# Mutating a minibinder against a putative acetyltransferase

The target was a putative acetyltransferase from Pseudomonadota, or possibly one domain of it. Its binding site combined a partly hydrophobic sheet surface with acidic side chains from neighbouring loops, strands and a helix.

Target sequence: MDFILAPASANDAETVAELTKELLEEIMAMTGARHFSADTSALATLCREFLAGEDYAAYLACHAGKEVGFITLSETRALYAGGRFGIIPECYVHPAFRGNGLGAKLLAEAREHARSRGWKRLEVTTPPLPVFDRTLQFYQANGFEVAGGRKLKSAIE

Starting binder, 87 residues: SESLLARLQRRMSKVSPTPEATKSSRRLRRLLYALGKAASAAKSKAEADRALDEFLKYVDEMGEPTADPEAQEQYAKVLEELAKFDQ

A model of the two together, with the target as the first chain:
């Protein structure tokens, strides 16, 4: 199956927002929780702002002219990581296109992007387990390993 | 026979510029990006030729696409990559 992968520009912000909404809705449906607000207009505004910076990138995957997947990359830095590195906040393939190797192609774009930025590693956090064990298995099959620890959050009012 | 550059330039000469992105101009930019990447990675003129064939097929299927400034910029990069094979 033929896929075209390319970086998103500001002109793609609405498309990236729509795909992000699909991802968030899938996570909420599978976990039974409503952790996310998925207003497409607000997401598109954020996406434009993020794409204007040099520390954020998105790649779109297209099939027959239709956007069917995406990956986002955010640069950060940490002493434990020895410098700058990347995290993957979102990686999504539309269900109808799963099982065709597109997820691996998106990770290949992410690795190429990481090389161009001089990042030493990529990190990703899965949605809740065990519900998303398939997502964990996907990353492990593509060269990621469990780093340990648990992600915690605290709202700042 | 006709060079890779000449083939690309002939097809692109039929593409109208546009000041703002459209659905067709975004798709054209993505196709040009993919062609440029394949040309950069190509180990032979034959590999670049196959990538150009695929690009031309997809652009013909679009009908009458337009090129916004980002697509025009990507086009210029592709010309540079293909020039390596016209020696």
């Amino acid at each position: 199956m033929d896929f075209i992968l390319a970086p998103a520009s500001a002109n793609d912000a609405e498309t990236v927002a729509e795909l992000t909404k699909e991802l968030l809705e899938e996570i909420m449906a599978m976990t039974g929780a409503r952790h996310f607000s998925a207003d497409t207009s607000a997401l598109a505004t954020l996406c434009r702002e993020f794409l204007a910076g040099e520390d954020y990138a998105a790649y779109l995957a297209c099939h027959a002219g239709k956007e069917v997947g995406f990956i986002t990359l955010s640069e950060t830095r940490a002493l434990y990581a020895g410098g700058r590195f990347g995290i993957i906040p979102e990686c999504y393939v539309h269900p109808a296109f799963r099982g065709n190797g597109l997820g691996a192609k998106l990770l290949a774009e992410a690795r190429e992007h990481a090389r161009s930025r001089g990042w030493k590693r990529l990190e990703v956090t899965t949605p809740p387990l065990p519900v998303f064990d398939r997502t964990l298995q996907f990353y492990q099959a593509n060269g990621f390993e469990v780093a340990g620890g648990r992600k915690l959050k605290s709202a700042i009012e | 026979s006709e060079s890779l550059l000449a083939r690309l330039q002939r097809r692109m000469s039929k593409v109208s510029p546009t000041p703002e992105a459209t659905k067709s101009s975004r798709r054209l930019r993505r196709l040009l990006y993919a062609l440029g990447k394949a040309a950069s990675a190509a180990k032979s003129k034959a590999e670049a030729d196959r990538a150009l064939d695929e690009f031309l097929k997809y652009v013909d299927e679009m009908g009458e696409p337009t090129a916004d400034p980002e697509a025009q910029e990507q086009y210029a990069k592709v010309l540079e990559e293909l020039a390596k094979f016209d020696q």

All structures and binding outcomes here came from computation, and none was measured. The binder met the target mainly through its second helix. Each mutant was built on, and compared with, the best design so far, called the template.

## 1. Binder position 30

The first mutant had glutamate in place of Arg30, which lay against target Ala6 and Cys62 and formed salt bridges with Asp12 and Glu67. Introducing it was predicted to lower binding sharply, and no reliable complex emerged. A negative charge between two target carboxylates had probably turned attraction into repulsion.

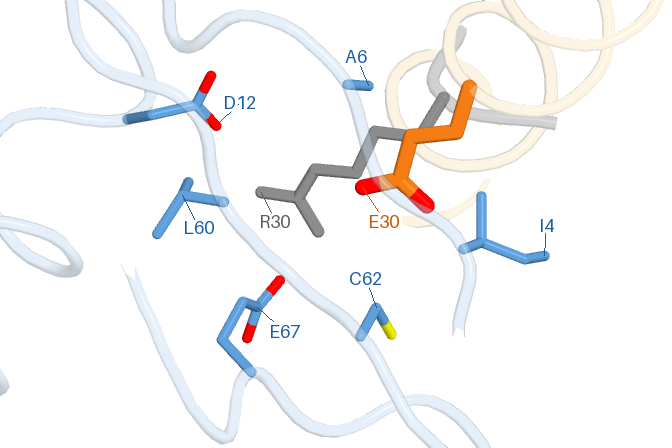
Glutamate in place of Arg30 near target Ala6, Asp12, Cys62 and Glu67, with the old side chain gray, the new one orange and target residues blue. Dashes in these pictures mark polar contacts in a single prediction; a bond that most other predictions lack is treated as absent in the text.

## 2. Binder positions 64 and 65

This mutant carried aspartate in place of Glu64 and valine in place of Pro65, loop residues without lasting target contacts. When these were introduced, predicted binding declined steeply, leaving no dependable binding mode. Contacts did not explain this, although losing a rigid proline might have disturbed the loop.

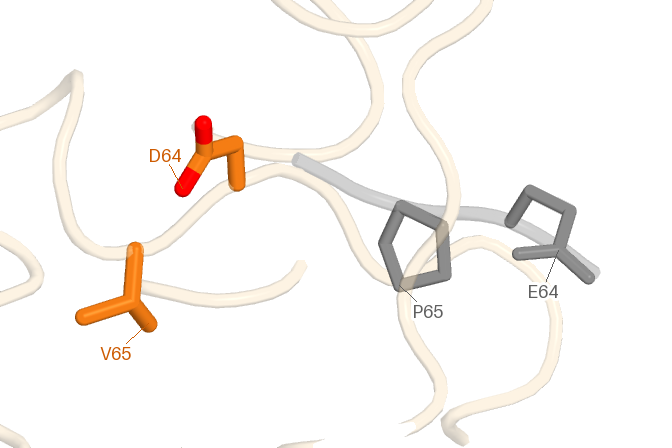
Aspartate in place of Glu64 and valine in place of Pro65, overlaid on the template's pose, with no target residue close enough to draw.

## 3. Binder positions 26, 27 and 29

Tyrosine stood in place of Arg26, isoleucine in place of Arg27 and serine in place of Arg29. Arg26 had touched target Asn11, Arg27 had touched Gly65, and Arg29 had hydrogen-bonded to the Pro7 backbone; Arg26 and Arg29 also paired with target Asp12. The mutant was flagged as probably far looser than the template and could not be placed with confidence. Removing two partners of Asp12 was a plausible cause.

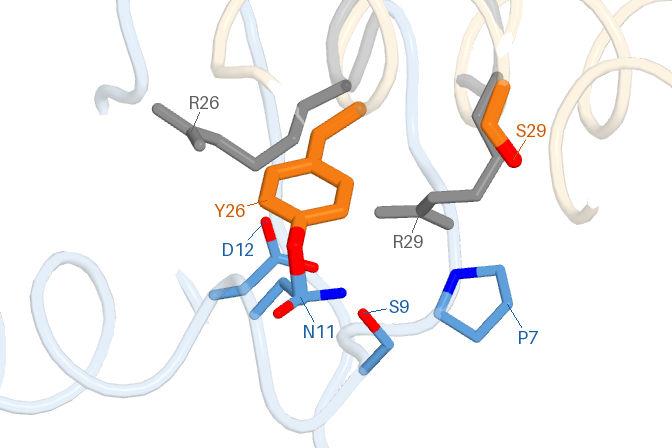
Tyrosine in place of Arg26 and serine in place of Arg29, near target Pro7, Asn11 and Asp12.

## 4. Binder positions 27, 34 and 70

The mutations were leucine in place of Arg27, tryptophan in place of Ala34 and aspartate in place of Glu70. The original residues had respectively touched target Gly65, touched Ile4 and hydrogen-bonded to Ser9. So edited, the binder was expected to bind less strongly. Leu27 and Trp34 kept those partners, but Asp70 only grazed target Ser9 and Asn11. Aspartate's shorter reach may have mattered, as may tryptophan's bulk.

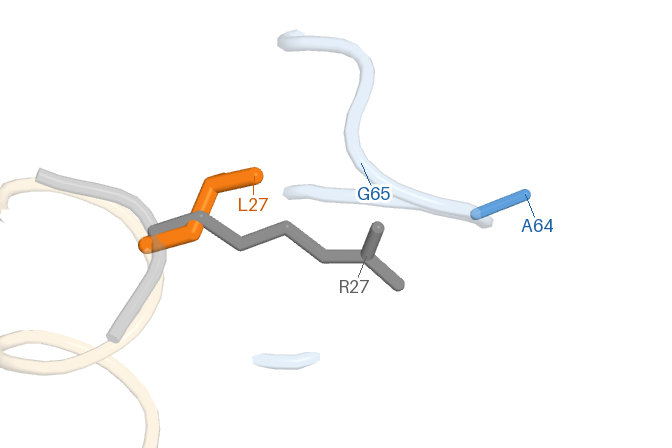
Leucine in place of Arg27, beside target Ala64 and Gly65.

## 5. Binder positions 26 and 29

Alanine in place of Arg26 accompanied asparagine in place of Arg29. Both arginines had formed salt bridges with target Asp12. This binder was predicted to bind far less avidly than the template, with no credible docking. Short, neutral side chains presumably could not replace the arginines' reach and charge, although their separate contributions remained unknown.

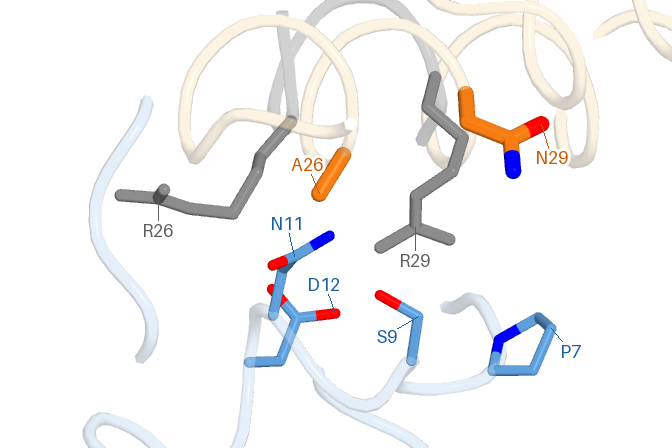
Alanine in place of Arg26 and asparagine in place of Arg29, near target Pro7, Asn11 and Asp12.

## 6. Binder positions 33 and 34

Phenylalanine was put in place of both Tyr33, which rested on target Ala6 and Pro7, and Ala34, which rested on Ile4. Computationally, the mutant compared very unfavorably with the template, and its placement was uncertain. Either the missing hydroxyl at 33 or crowding by a ring at 34 could have been responsible.

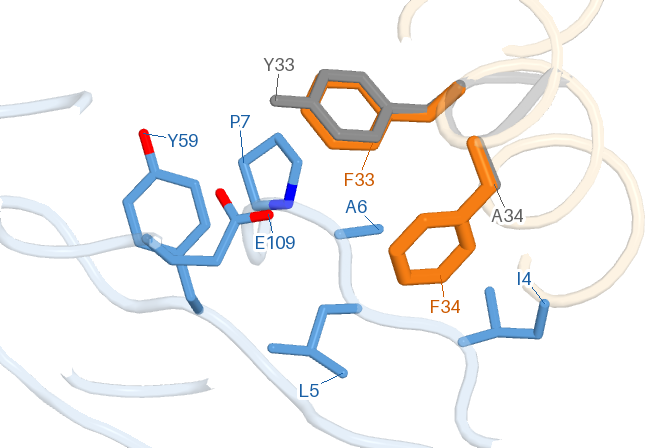
Phenylalanine in place of Tyr33 and Ala34, overlaid on the template's pose near target Ile4, Ala6 and Pro7.

## 7. Binder positions 21, 33 and 70

This mutant had asparagine in place of Ala21, histidine in place of Tyr33 and alanine in place of Glu70. The old residues had met target Asn11, Ala6 with Pro7, and Ser9, respectively. Introducing the three was predicted to lower binding greatly, and no convincing complex formed. Histidine offered a smaller, more polar ring and alanine could not supply glutamate's hydrogen bond, so several losses may have combined.

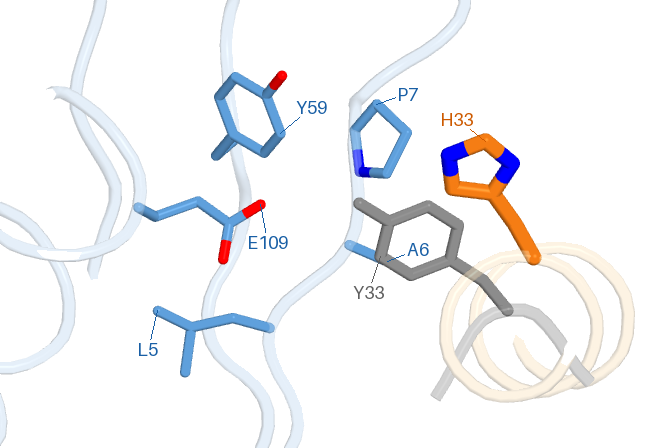
Histidine in place of Tyr33, near target Ala6, Pro7 and Tyr59.

## 8. Binder positions 26 and 31

Asparagine went in place of Arg26, a partner of target Asn11 and Asp12, and tyrosine in place of Leu31, which touched target Ile4. With these introduced, predicted binding declined.

Asn26 hydrogen-bonded to the target's Asn11 backbone but made no salt bridge. Tyr31 touched target Ile4, Cys62 and Gly65, bonding to the last one's backbone. Binder Arg27 gained polar links to target Gly65 and Glu67, while Arg30 left Cys62. The added contacts apparently did not repay those lost.

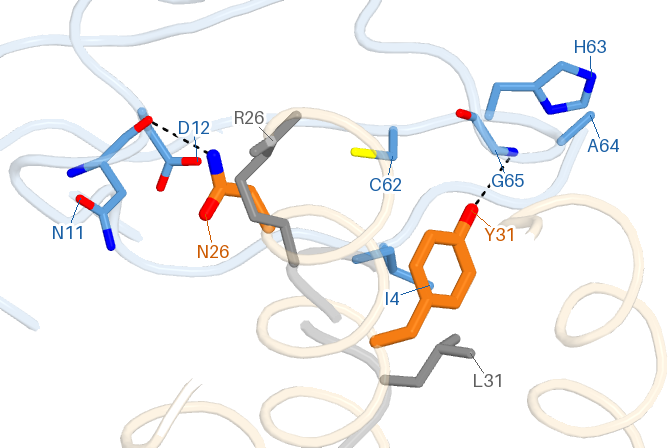
Tyrosine in place of Leu31 and asparagine in place of Arg26, near target Ile4, Asn11, Asp12, Cys62 and Gly65.

## 9. Binder positions 30, 33 and 68

Here glutamate stood in place of Arg30, phenylalanine in place of Tyr33 and tyrosine in place of Asp68. Arg30 had bridged target Asp12 and Glu67, Tyr33 had covered Ala6 and Pro7, and Asp68 had brushed Asn11. The prediction flagged much looser binding, without a trustworthy arrangement. Glu30 alone had done likewise, so little could be inferred about its companions.

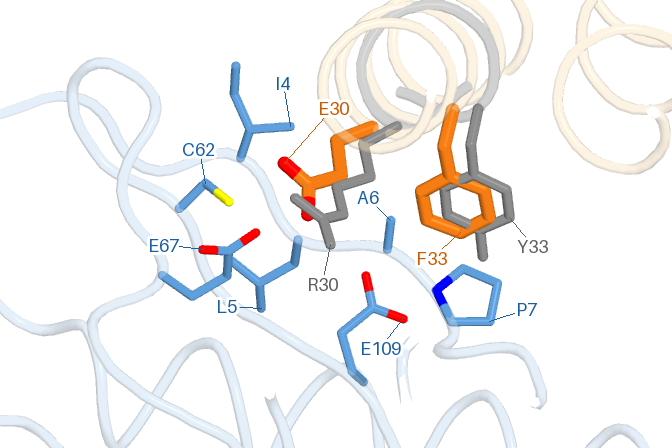
Glutamate in place of Arg30 and phenylalanine in place of Tyr33, near target Ala6, Pro7, Cys62 and Glu67.

## 10. Binder position 33

The only mutation was leucine in place of Tyr33, the ring against target Ala6 and Pro7. Edited this way, the binder was expected to bind far less strongly and found no well-defined position. Hydrophobicity alone seemed insufficient: a flat aromatic face stacks well against proline, and branched leucine lacks one.

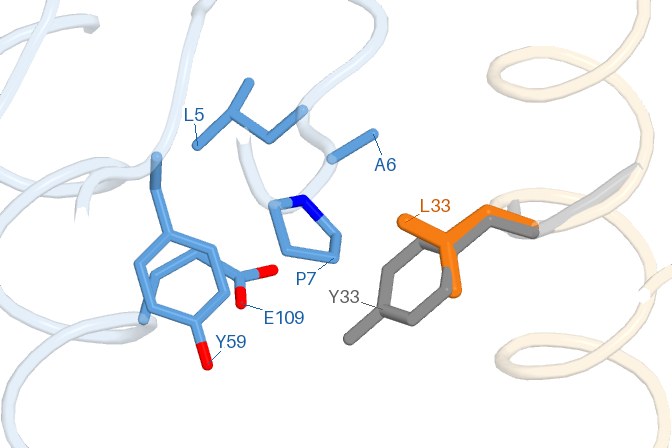
Leucine in place of Tyr33, overlaid on the template's pose near target Ala6, Pro7 and Tyr59.

## 11. Binder positions 29, 33 and 70

This mutant combined tryptophan in place of Arg29, glutamate in place of Tyr33 and histidine in place of Glu70. The originals had engaged the target from Ala6 to Asp12. It was predicted to bind much less avidly than the template, and no reliable complex resulted. Losing a salt bridge while putting charge against a nonpolar patch probably contributed.

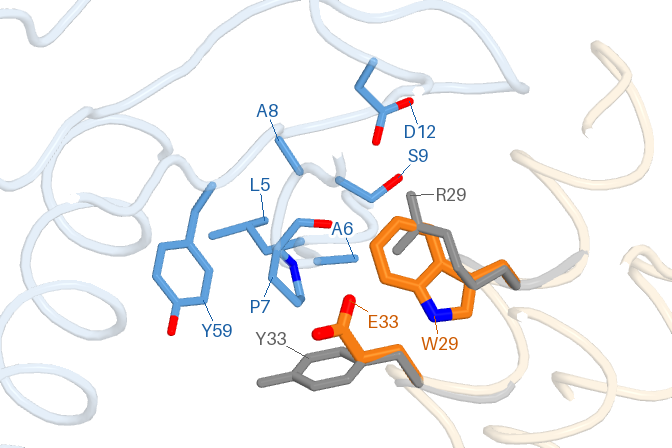
Glutamate in place of Tyr33 and tryptophan in place of Arg29, overlaid on the template's pose near target Ala6, Pro7 and Asp12.

## 12. Binder positions 9, 18 and 41

Arginine was put in place of Gln9, valine in place of Thr18 and glutamate in place of Ala41. None of the originals touched the target consistently. Computationally, this mutant bound favorably compared with the template and replaced it.

Arg9 and Val18 made no lasting contact, and Glu41 sat near the like-charged target Glu112. Binder Glu70 gained a hydrogen bond to target Asn11, while Arg26 lost its salt bridge to Asp12. These contacts did not readily explain the gain.

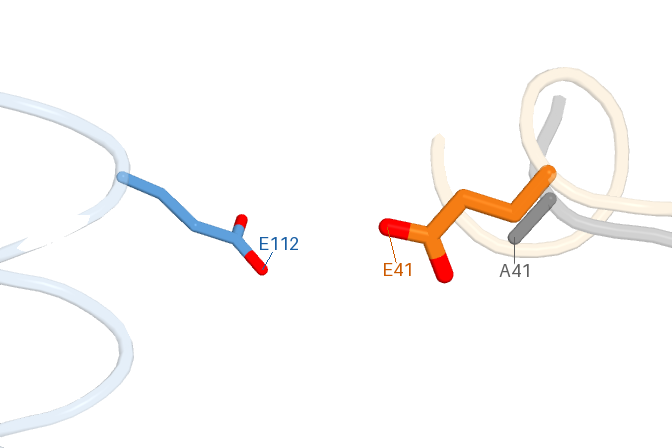
Glutamate in place of Ala41, near target Glu112.

## 13. Binder positions 33, 34 and 41

The mutations were leucine in place of Tyr33, valine in place of Ala34 and tyrosine in place of Glu41. The old residues had lain by target Ala6 and Pro7, Ile4, and Glu112, respectively. Introducing them was predicted to lower binding markedly, leaving the docking unresolved. Leu33 was the likeliest cause, and removing the like charge at 41 did not compensate.

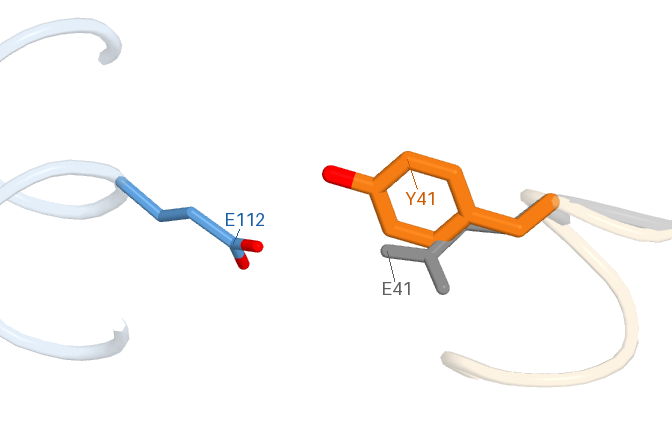
Tyrosine in place of Glu41, overlaid on the template's pose near target Glu112.

## 14. Binder positions 26 and 70

Asparagine stood in place of Arg26, which touched target Asn11, and aspartate in place of Glu70, which hydrogen-bonded to Ser9 and Asn11. When both were introduced, predicted binding declined sharply.

Asn26 bonded to the target's Asn11 backbone, but Asp70 lost steady contact. Binder Arg30 traded target Cys62 for Leu60, and binder Tyr58 exchanged its bond to Asp2 for contact with Ile4. Shortening both side chains may have loosened the hold on the target loop.

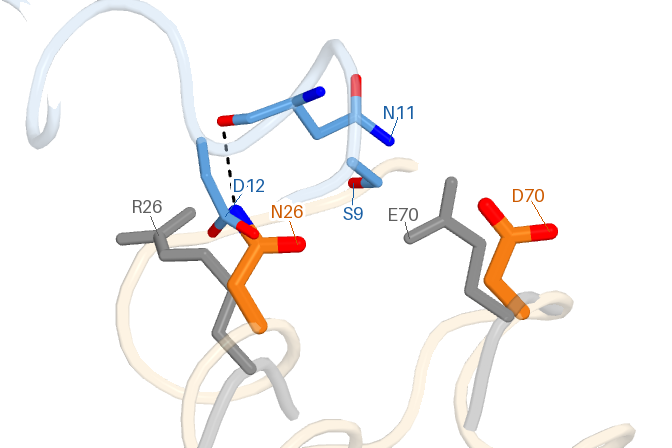
Asparagine in place of Arg26 and aspartate in place of Glu70, near target Ser9, Asn11 and Asp12.

## 15. Binder position 74

This mutant had glutamate in place of Gln74, a fourth-helix residue with no regular target contact. It was flagged as probably tighter than the template and was carried forward. Glu74 also stayed off the target, but binder Arg26 regained its salt bridge with target Asp12. The benefit therefore seemed indirect, perhaps through the positioning of interface side chains.

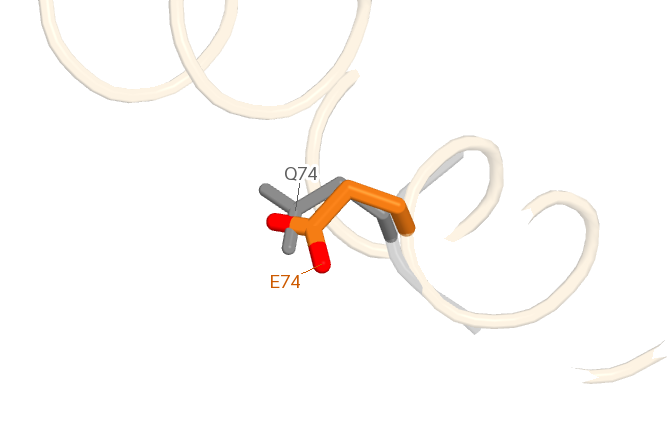
Glutamate in place of Gln74, with no target residue close enough to draw.

## 16. Binder positions 27 and 30

Leucine went in place of Arg27, which touched target Gly65, and tyrosine in place of Arg30, which bridged target Asp12 and Glu67. So edited, the binder was expected to bind more strongly, and it became the template.

Leu27 still met target Gly65. Tyr30 kept the contacts with Ala6 and Cys62, added Leu60, and hydrogen-bonded to both carboxylates. Binder Arg26 gained a hydrogen bond to target Thr15 and a salt bridge with Glu67. Tyrosine plausibly suited a spot with a nonpolar floor and an acidic rim, although neither mutation was tested alone.

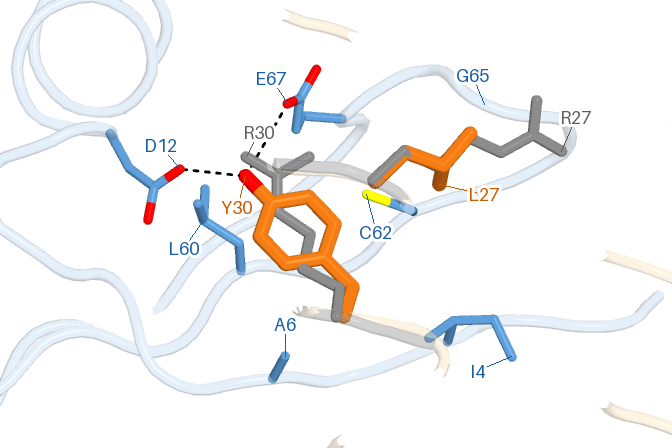
Tyrosine in place of Arg30 and leucine in place of Arg27, near target Ala6, Asp12, Leu60, Cys62, Gly65 and Glu67.

## 17. Binder positions 21, 23 and 30

Glutamine stood in place of Ala21, asparagine in place of Lys23 and arginine in place of Tyr30. Ala21 had touched target Asn11, Lys23 had skimmed Gly65, and Tyr30 had lain on the sheet, bonded to Asp12 and Glu67. This binder was predicted to bind far less avidly than the template.

Gln21 still touched target Asn11, while Asn23 made no steady contact. Arg30 restored its salt bridges but missed target Leu60, and binder Ala34 left Ile4. Poorer packing was a likely cause, though the reversion was not isolated.

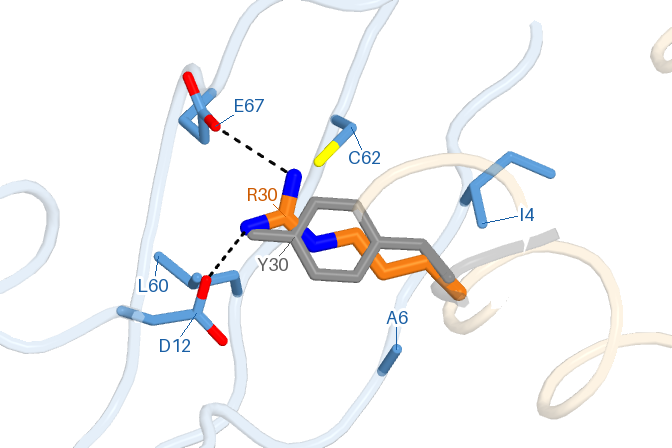
Arginine in place of Tyr30, near target Ala6, Asp12, Leu60, Cys62 and Glu67.

## What the target wanted

The best design was mutant 16, carrying Arg9, Val18, Leu27, Tyr30, Glu41 and Glu74. It was predicted to bind far better than the starting binder, through a confidently modelled interface.

Final sequence: SESLLARLRRRMSKVSPVPEATKSSRLLRYLLYALGKAASEAKSKAEADRALDEFLKYVDEMGEPTADPEAQEEYAKVLEELAKFDQ

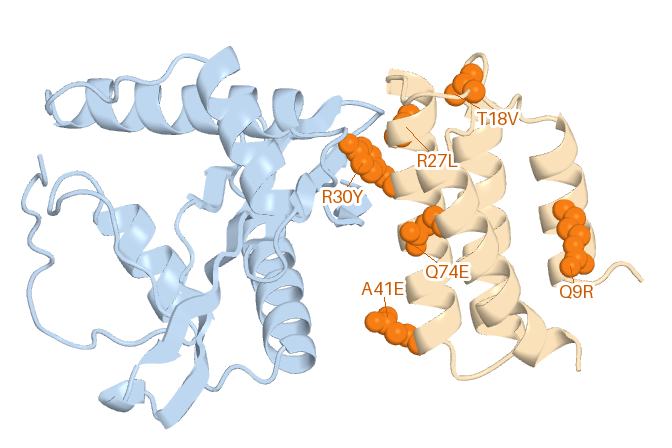
The final complex, with the target pale blue, the binder pale orange and side chains that differ from the start as orange spheres.

The predictions favored a second helix with aromatic residues on the target's sheet and long basic residues at its acidic edges. Binder Tyr33 covered target Ala6 and Pro7, while Tyr30, introduced alongside Leu27, combined packing with hydrogen bonds to Asp12 and Glu67. Binder Arg26 and Arg29 paired with target Asp12, and Leu31 and small Ala34 met Ile4. At the periphery, binder Glu70 reached target Ser9 and Asn11, and Glu74 helped without touching. Binder Lys37, paired with target Glu109 and Glu112, and Tyr58, bonded to Asp2, went untested.

The clearest things to avoid were glutamate at binder position 30 and leucine at 33, each heavily penalized on its own. With less certainty, because the mutations came in groups, the predictions also disfavored replacing Arg26 or Arg29, enlarging Ala34, shortening Glu70 and altering the loop at Glu64 and Pro65.